The target is an MmcQ/YjbR family DNA-binding protein from Acidobacteriota.

Target sequence: MDAERMRAMLLKLPHVAETEAWNTYVLFWAADKSIGGKLFAMMNPVNETNGVITYAAGPKRYAELLEREGVSPSVEFPRSQWVQVERWDVFRQAEWQSELEAAHAIITAKLPKRTRDVLAMPPGERKRVIEGRKAPLARREPKKS

Starting minibinder sequence: MNEEDVTFDSIIEDYDELHKFIKEKGNPEAEKILKKHLISFLENIDPDKLPKDYKEFLELRKKLIELVKKQ

Co-folded model of the target and the binder:
């Protein structure tokens, strides 16, 4: 496992969006943030001082995960029951898949009803809603010649 | 009346620009404060409240510029 393979794995999960912040963070959302999506994982490939990835462990597994060597409370999200993982070799590939699927599922379950209603729309309508939220009224393109 | 062009991306760009300014001035206290606000924004994002989030960012920017000026 490495950062590029993890990115590819996360983007295959349902309704995942990717953004950047702070010129270093790579952020993964359960649903697009424009429709109320929520963060479930974050990487800092440029500076791995706080681990190779941090993700939502959730209340059921948080204490158990912290018993694993190389797993510690997230420095970035210390009050949200997120963990950070020191190295890519802490988990096998199947374990990485299971952990990030669980993180995605935990955060997806917390999505507001309004967000879930958009996700249930047909793909074309959903895409139009998301694009409309990215272009607020003040940024609406004028008619082109 | 809401003519301001506020999006998630525009707020993130402004956070990044302020971070660059603070880093060039070398103020670790201001950088730590800015990071905490960025993380809080990311944890609590609500697309209907982006104009309010931006207003709060502008107040934060004013305070951090003042903090940097005192060094």
């Amino acid at each position: 496992m490495d950062a590029e393979r993890m990115r590819a794995m996360l983007l295959k999960l349902p309704h995942v969006a990717e953004t950047e912040a702070w010129n270093t963070y790579v952020l993964f959302w359960a649903a697009d943030k424009s429709i109320g999506g929520k963060l479930f994982a974050m990487m800092n490939p440029v500076n791995e001082t706080n681990g190779v990835i941090t993700y939502a462990a959730g209340p059921k597994r948080y204490a158990e995960l912290l018993e694993r060597e190389g797993v510690s409370p997230s420095v970035e999200f210390p009050r949200s029951q997120w963990v950070q993982v020191e190295r890519w070799d802490v988990f096998r590939q199947a374990e990485w898949q299971s952990e990030l699927e669980a993180a995605h599922a935990i955060i997806t379950a917390k999505l507001p009803k309004r967000t879930r209603d958009v996700l249930a729309m047909p793909p074309g309508e959903r895409k139009r809603v998301i694009e409309g939220r990215k272009a607020p009224l003040a940024r609406r393109e004028p008619k082109k010649s | 009346m809401n003519e301001e062009d506020v999006t998630f991306d525009s707020i993130i760009e402004d956070y990044d620009e302020l971070h660059k300014f603070i880093k060039e001035k070398g103020n670790p206290e201001a950088e730590k404060i800015l990071k905490k606000h960025l993380i809080s924004f990311l944890e609590n994002i609500d697309p209907d409240k982006l104009p309010k989030d931006y207003k709060e960012f502008l107040e934060l920017r004013k305070k951090l510029i003042e903090l940097v000026k005192k060094q």

All structures and binding effects described here are computed predictions, not experimental measurements.

## Round 1: D9H+L42Y

The double substitution D9H+L42Y scores far below the starting design, which remains the template. Binder Asp9, in helix 1, only grazes target Lys33, whereas binder Leu42, in helix 2, rests against target Leu27 and Trp29. The variant cannot be placed reliably on the target, so its contacts are unknown. Tyrosine may be too bulky and polar for that hydrophobic spot, but its effect cannot be separated from that of the histidine.

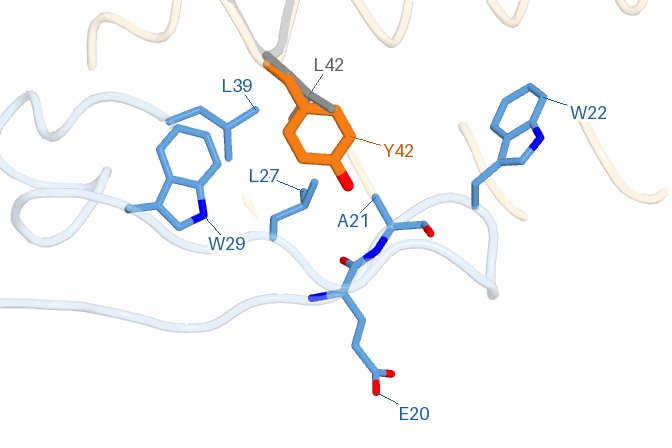
L42Y laid onto the template's pose near target Leu27, Trp29 and Leu39, with the old side chain gray, the new one orange and target residues blue. Dashes in these pictures mark polar contacts in a single prediction; some don't hold up in repeat predictions, and the text doesn't count them.

## Round 2: I45F

I45F is predicted to boost binding greatly, and the variant becomes the template. In the loop after helix 2, binder Ile45 contacts only target Trp29; phenylalanine keeps that contact and also reaches target Lys33. The broad ring probably buries more nonpolar surface, since both an indole and the methylene groups of a lysine make good partners for it.

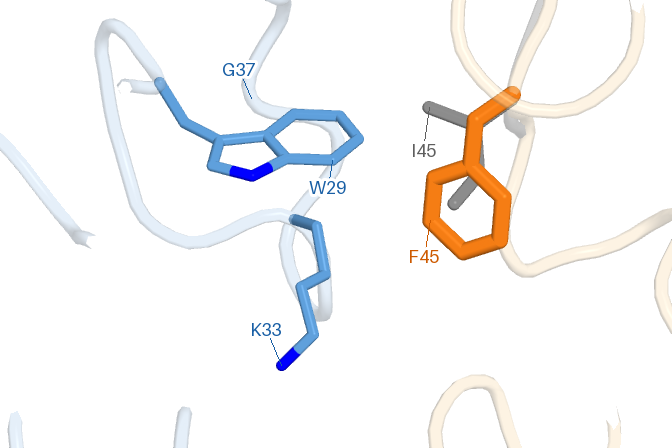
I45F beside target Trp29, Lys33 and Gly37.

## Round 3: L42I

With L42I, the design ranks far worse than the template and is set aside. Binder Ile42 retains target Leu27 and Trp29 and adds Leu39. Elsewhere, binder Ile39 gains target Tyr25, while binder Phe8 and Asp16 lose target Thr19 and Asn23, respectively. These exchanges do not readily explain so large a penalty. Isoleucine branches closer to the backbone than leucine, which may alter how the helices sit on the target.

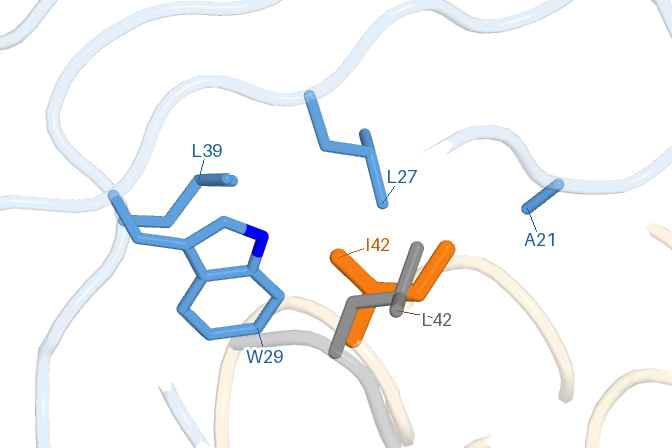
L42I among target Ala21, Leu27, Trp29 and Leu39.

## Round 4: I39F

The helix 2 substitution I39F is expected to enhance affinity, and it joins I45F in the template. Binder Ile39 touches target Glu76 and Phe77, while Phe39 extends across Tyr25 and Met42 as well. Reaching farther into this largely hydrophobic patch appears to outweigh the loss of contact between binder Leu42 and target Trp29.

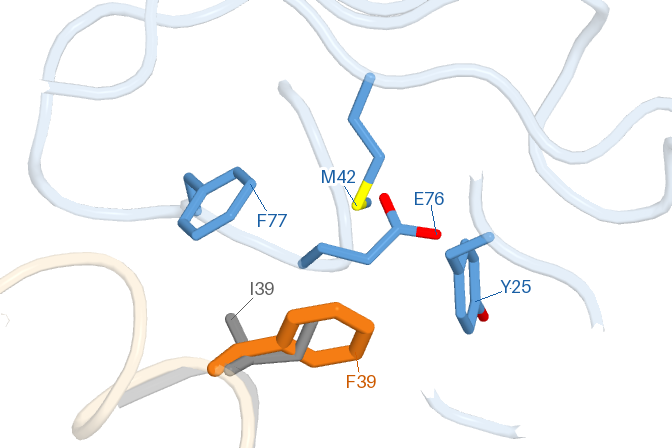
I39F with target Tyr25, Met42, Glu76 and Phe77.

## Round 5: F8Y+P47S

Together, F8Y+P47S are predicted to diminish binding, and neither is kept. In helix 1, binder Tyr8 preserves the phenylalanine's contacts with target Thr19, Trp29 and Lys33 and adds a hydrogen bond to Thr19. Binder Pro47 lies against the target loop at Ser34 and Gly36, but serine only brushes Lys33 and Gly36 there. Losing proline's packing and rigidity is a plausible cause, although the tyrosine hydroxyl could also cost more to desolvate than its bond repays.

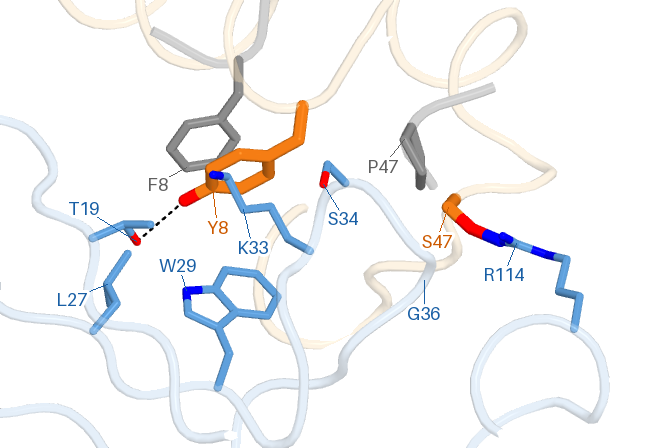
F8Y+P47S with target Thr19, Trp29, Lys33, Ser34 and Gly36.

## Round 6: E31L

E31L scores about level with the template and is not adopted. Binder Glu31, in helix 2, makes marginal contact with target Trp22, and leucine finds no lasting partner, although binder Tyr15 now meets that tryptophan. Added hydrophobicity seems to bring little when the side chain does not settle against the target.

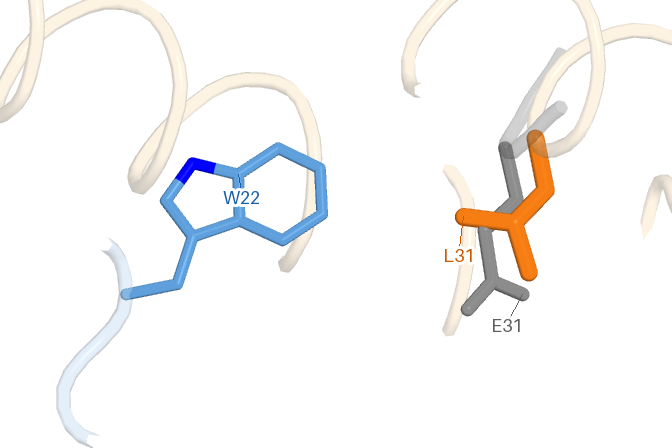
E31L near target Trp22.

## Round 7: E3D+L50Y

The pair E3D+L50Y ranks worse, leaving the template as it is. Neither binder Glu3, in the N-terminal loop, nor binder Leu50, in helix 3, has a persistent target contact. After the change, Asp3 just grazes target Ala138 and Tyr50 still has no partner. The contacts do not account for the decline or show which substitution causes it.

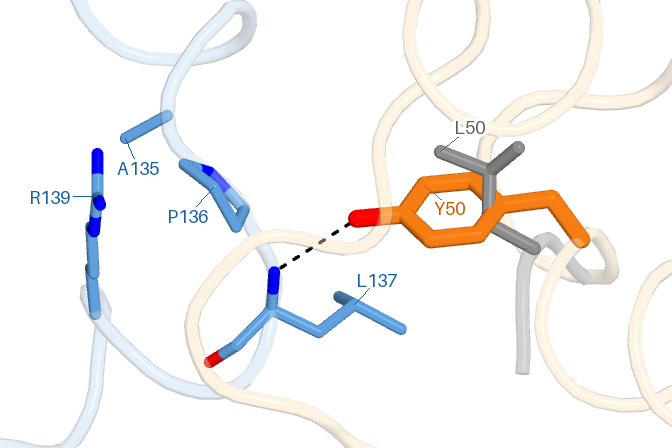
L50Y with target Ala135, Pro136, Leu137 and Arg139.

## Round 8: F39L

Predicted binding is essentially unchanged by F39L, so the template keeps Phe39. Leucine covers the same target residues: Tyr25, Met42, Glu76 and Phe77. Binder Leu42 regains target Trp29, while binder Asp16 and Pro47 lose their packing against target Trp22 and Ser34, respectively. An aromatic ring therefore seems unnecessary at position 39. The likelier requirement is a shape that spans the patch, as leucine and phenylalanine do more fully than isoleucine.

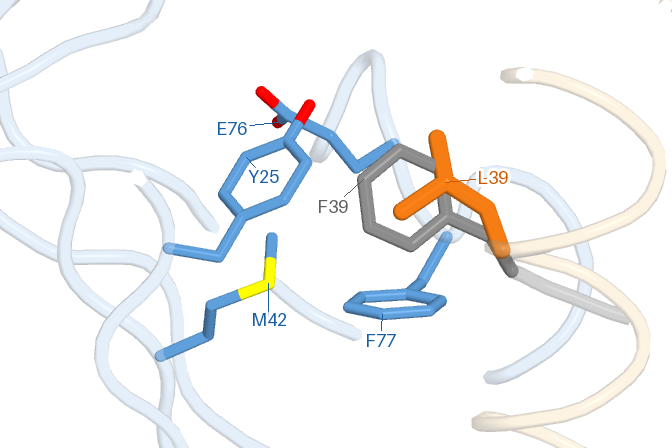
F39L against target Tyr25, Met42, Glu76 and Phe77.

## Round 9: I12H

I12H, in helix 1, is expected to reduce affinity and is dropped. Binder Ile12 sits against target Ala21; histidine maintains that contact and adds a hydrogen bond to the backbone of target Glu20. A polar ring must give up water to enter an interface, and the new bond may not compensate for replacing an aliphatic partner for the alanine's methyl group.

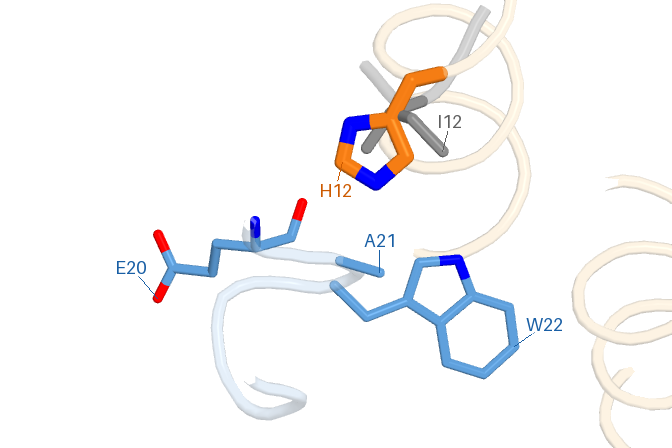
I12H beside target Glu20, Ala21 and Trp22.

## Round 10: L34Y+K35M

The neighboring helix 2 substitutions L34Y+K35M score far below the template and are discarded. Binder Leu34 and Lys35 both lie against target Trp22, and the lysine also contacts target Tyr25 and hydrogen-bonds to it. In the variant, Tyr34 trades packing for a hydrogen bond to the tryptophan, and Met35 retains only a glancing contact with the target tyrosine.

Helix 1 is affected too: binder Ile12 shifts from target Ala21 to Trp22, which binder His19 no longer contacts. Disruption around the tryptophan probably underlies the result, though neither substitution can be singled out.

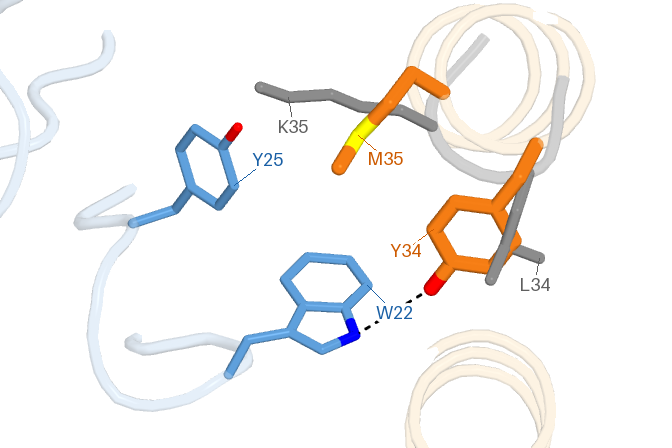
L34Y+K35M with target Trp22 and Tyr25.

## Round 11: L42E

L42E is predicted to diminish binding sharply, and leucine stays. In the template, binder Leu42 contacts target Leu27; with glutamate, no dependable bound arrangement emerges. The likely difficulty is burying a carboxylate against a hydrophobic target strand that offers little to replace its hydration.

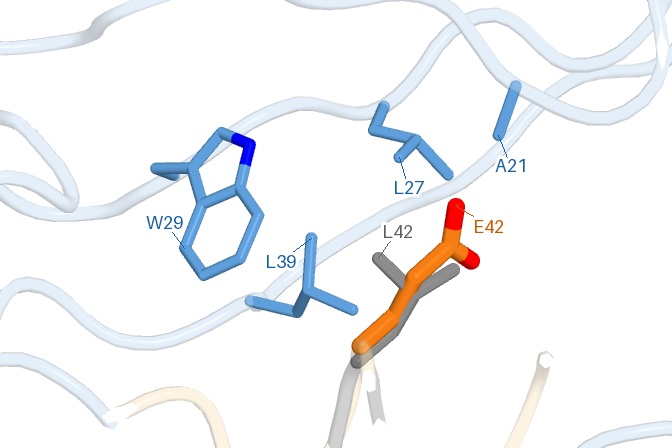
L42E laid onto the template's pose, with target Ala21, Leu27, Trp29 and Leu39.

## Round 12: E43H+P47Y

The variant carrying E43H+P47Y ranks worse and is not retained. Binder Glu43, in helix 2, leans on target Phe77 and hydrogen-bonds to target Ser80. Histidine keeps the former contact and adds target Trp82, but loses the bond. At binder position 47, tyrosine keeps target Ser34, gives up Gly36 and hydrogen-bonds to the backbone of target Arg133. Either exchange could be responsible; as in round 5, a decline accompanies the removal of proline without isolating it.

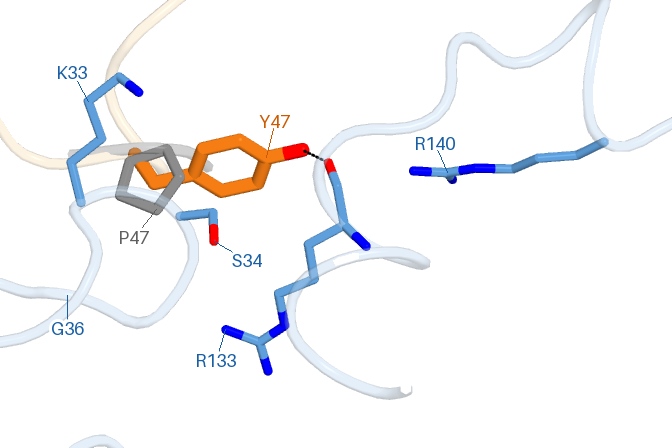
P47Y near target Lys33, Ser34, Gly36 and Arg133.

## Round 13: E3K

The charge reversal E3K leaves expected affinity about the same, and the template stands. Neither glutamate nor lysine at binder position 3 holds a stable contact with the target, which suggests that the sign of the charge matters little at this loop position.

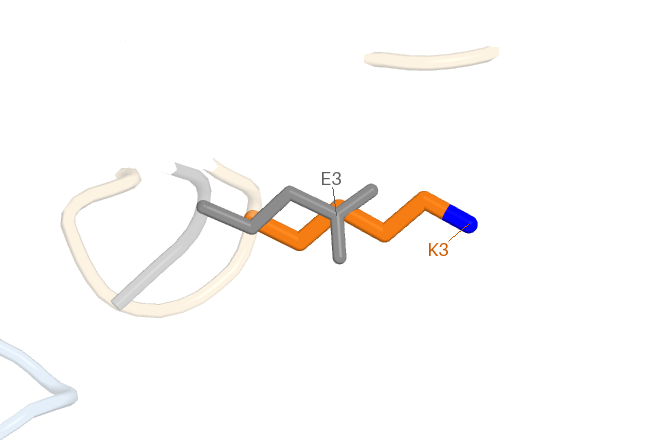
E3K, with no target residue close enough to be drawn.

## Round 14: H19G+L50A

H19G+L50A ranks alongside the template and is not carried forward. Binder His19, in helix 1, rests on target Trp22, which glycine scarcely reaches, while binder position 50 has no regular target contact in either form. Binder Glu31 moves against the same tryptophan, and binder Phe45 loses target Trp29. The histidine thus appears dispensable, perhaps because other binder side chains continue to cover target Trp22.

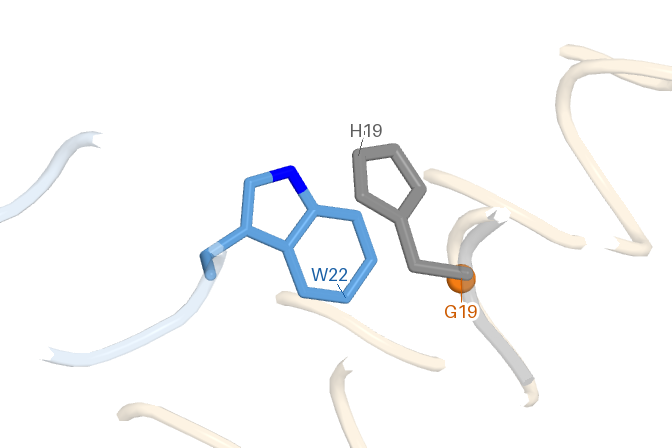
H19G beside target Trp22.

## Round 15: L42D

With L42D, the design scores far below the template, which again keeps leucine. Where binder Leu42 meets target Leu27, the aspartate variant yields no trustworthy model of the complex. Its short, charged side chain presumably suits this nonpolar surface no better than glutamate does. Taken with the isoleucine result, this suggests that the site selects for both hydrophobicity and shape.

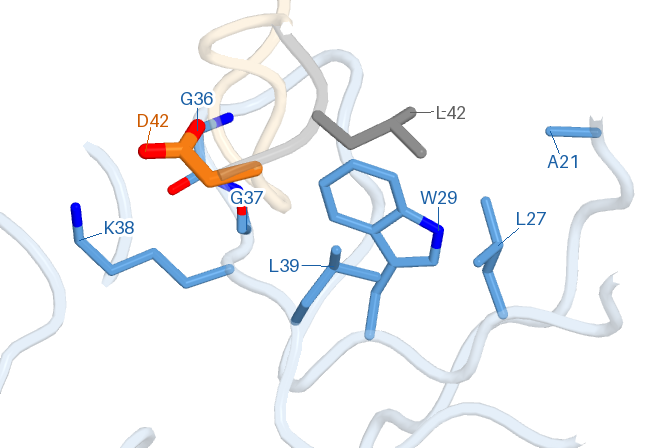
L42D laid onto the template's pose, with target Ala21, Leu27, Trp29 and Leu39.

## Round 16: E43N

E43N has no appreciable effect on predicted binding, so Glu43 remains. Asparagine reproduces both the packing against target Phe77 and the hydrogen bond to target Ser80. Meanwhile, binder Leu42 regains target Trp29, and binder Asp16 stops packing against target Trp22. Position 43 seems able to do its job without a negative charge, since a neutral amide makes the same interactions.

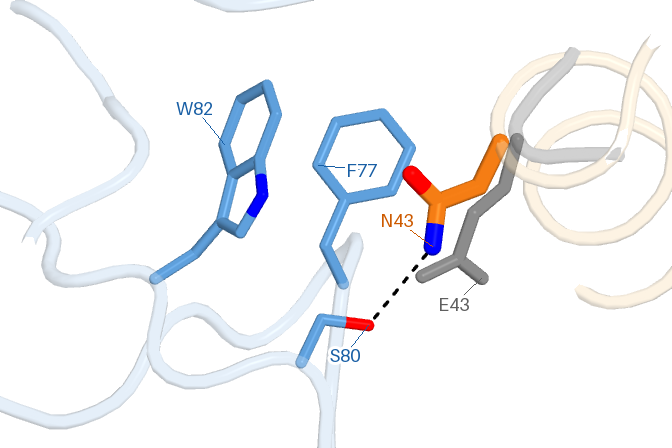
E43N with target Phe77, Ser80 and Trp82.

## Round 17: N2K+D16N

The combination N2K+D16N scores above the template and replaces it. Binder position 2 has no sustained target contact before or after. In helix 1, binder Asn16 lies against target Trp22 and hydrogen-bonds to its backbone, just as aspartate does, so the contacts leave the gain unexplained. A neutral amide may be easier to bury beside the indole, or the binder may benefit from a less negative net charge. Neither substitution is tested alone.

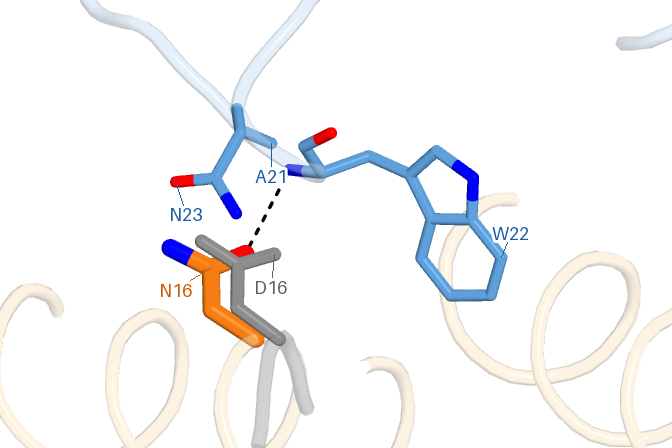
D16N beside target Ala21, Trp22 and Asn23.

## Round 18: E4D

Against the new template, E4D ranks about equal and is not adopted. Binder Glu4, in the N-terminal loop, touches target Ala138; with aspartate, the binder backbone instead hydrogen-bonds to the backbone of target Leu137 and Ala138. Such bonds do not directly involve the side chain, and the two arrangements appear to be of similar value.

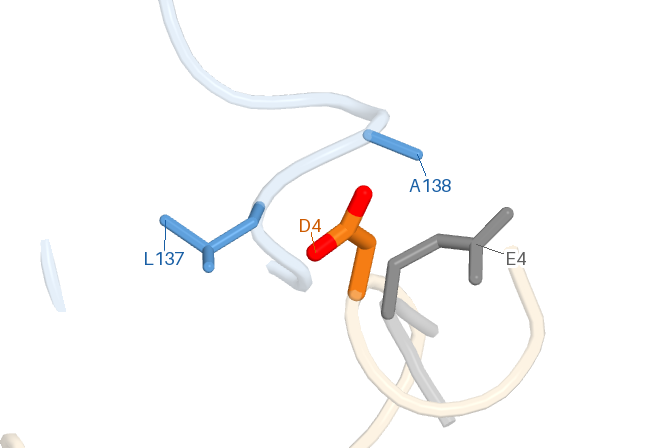
E4D with target Leu137 and Ala138.

## Round 19: E4L

E4L is expected neither to enhance nor to reduce affinity appreciably, and the template is unchanged. Binder Leu4 loses the glutamate's contact with target Ala138 and forms no steady replacement. That contact probably contributes little, given that glutamate, aspartate and leucine fare alike.

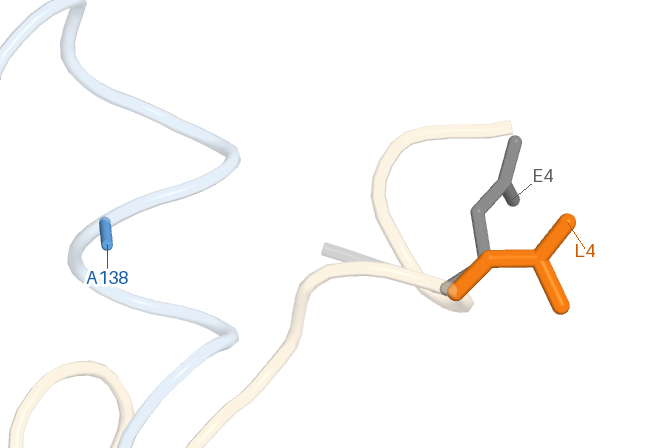
E4L near target Ala138.

## The resulting design

The best design overall is the template from round 17, carrying N2K+D16N+I39F+I45F. It ranks far better than the starting design, and its interface is predicted with confidence.

Final sequence: MKEEDVTFDSIIEDYNELHKFIKEKGNPEAEKILKKHLFSFLENFDPDKLPKDYKEFLELRKKLIELVKKQ

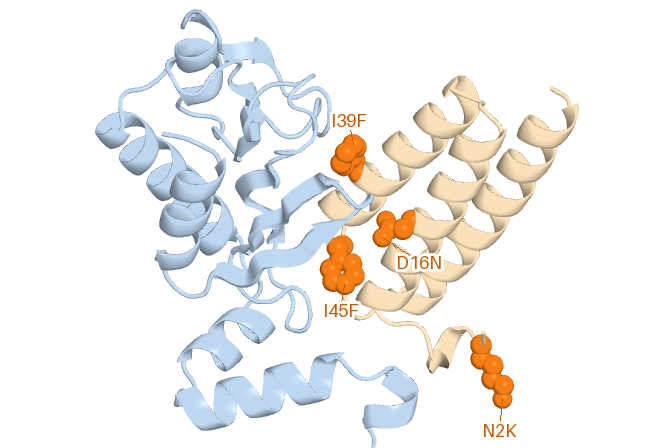
The whole final complex, with the target pale blue, the binder pale orange and the side chains changed by N2K+D16N+I39F+I45F as orange spheres.

## What the target wants from a binder

The predictions favor well-fitted hydrophobic side chains along binder helix 2 and the following loop. Leucine is strongly preferred at position 42, facing target Leu27. Phenylalanine at position 45, against target Trp29 and Lys33, gives the largest predicted gain. At position 39, either phenylalanine or leucine spans the target patch of Tyr25, Met42, Glu76 and Phe77.

Around target Trp22, the favored arrangement uses binder Leu34, Lys35 and Leu38, with the lysine hydrogen-bonded to target Tyr25. Binder Asn16 bonds to the tryptophan's backbone, although its advantage is seen only together with Lys2. Binder Ile12 suits target Ala21, and either glutamate or asparagine at position 43 supplies the bond to target Ser80. Binder Phe8 and Pro47 are worth retaining, though the evidence for them, as for Leu34 and Lys35, comes from paired substitutions. Binder positions 4, 19 and 31 tolerate the changes tried.

The predictions argue most strongly against acidic residues or isoleucine at binder position 42, and probably against tyrosine there too. They also disfavor histidine at position 12 and the joint replacement of Leu34 and Lys35 by tyrosine and methionine. Several variants gain a hydrogen bond yet rank worse, so on this target the predictions favor preserving and extending well-shaped nonpolar contacts over adding polar groups to them.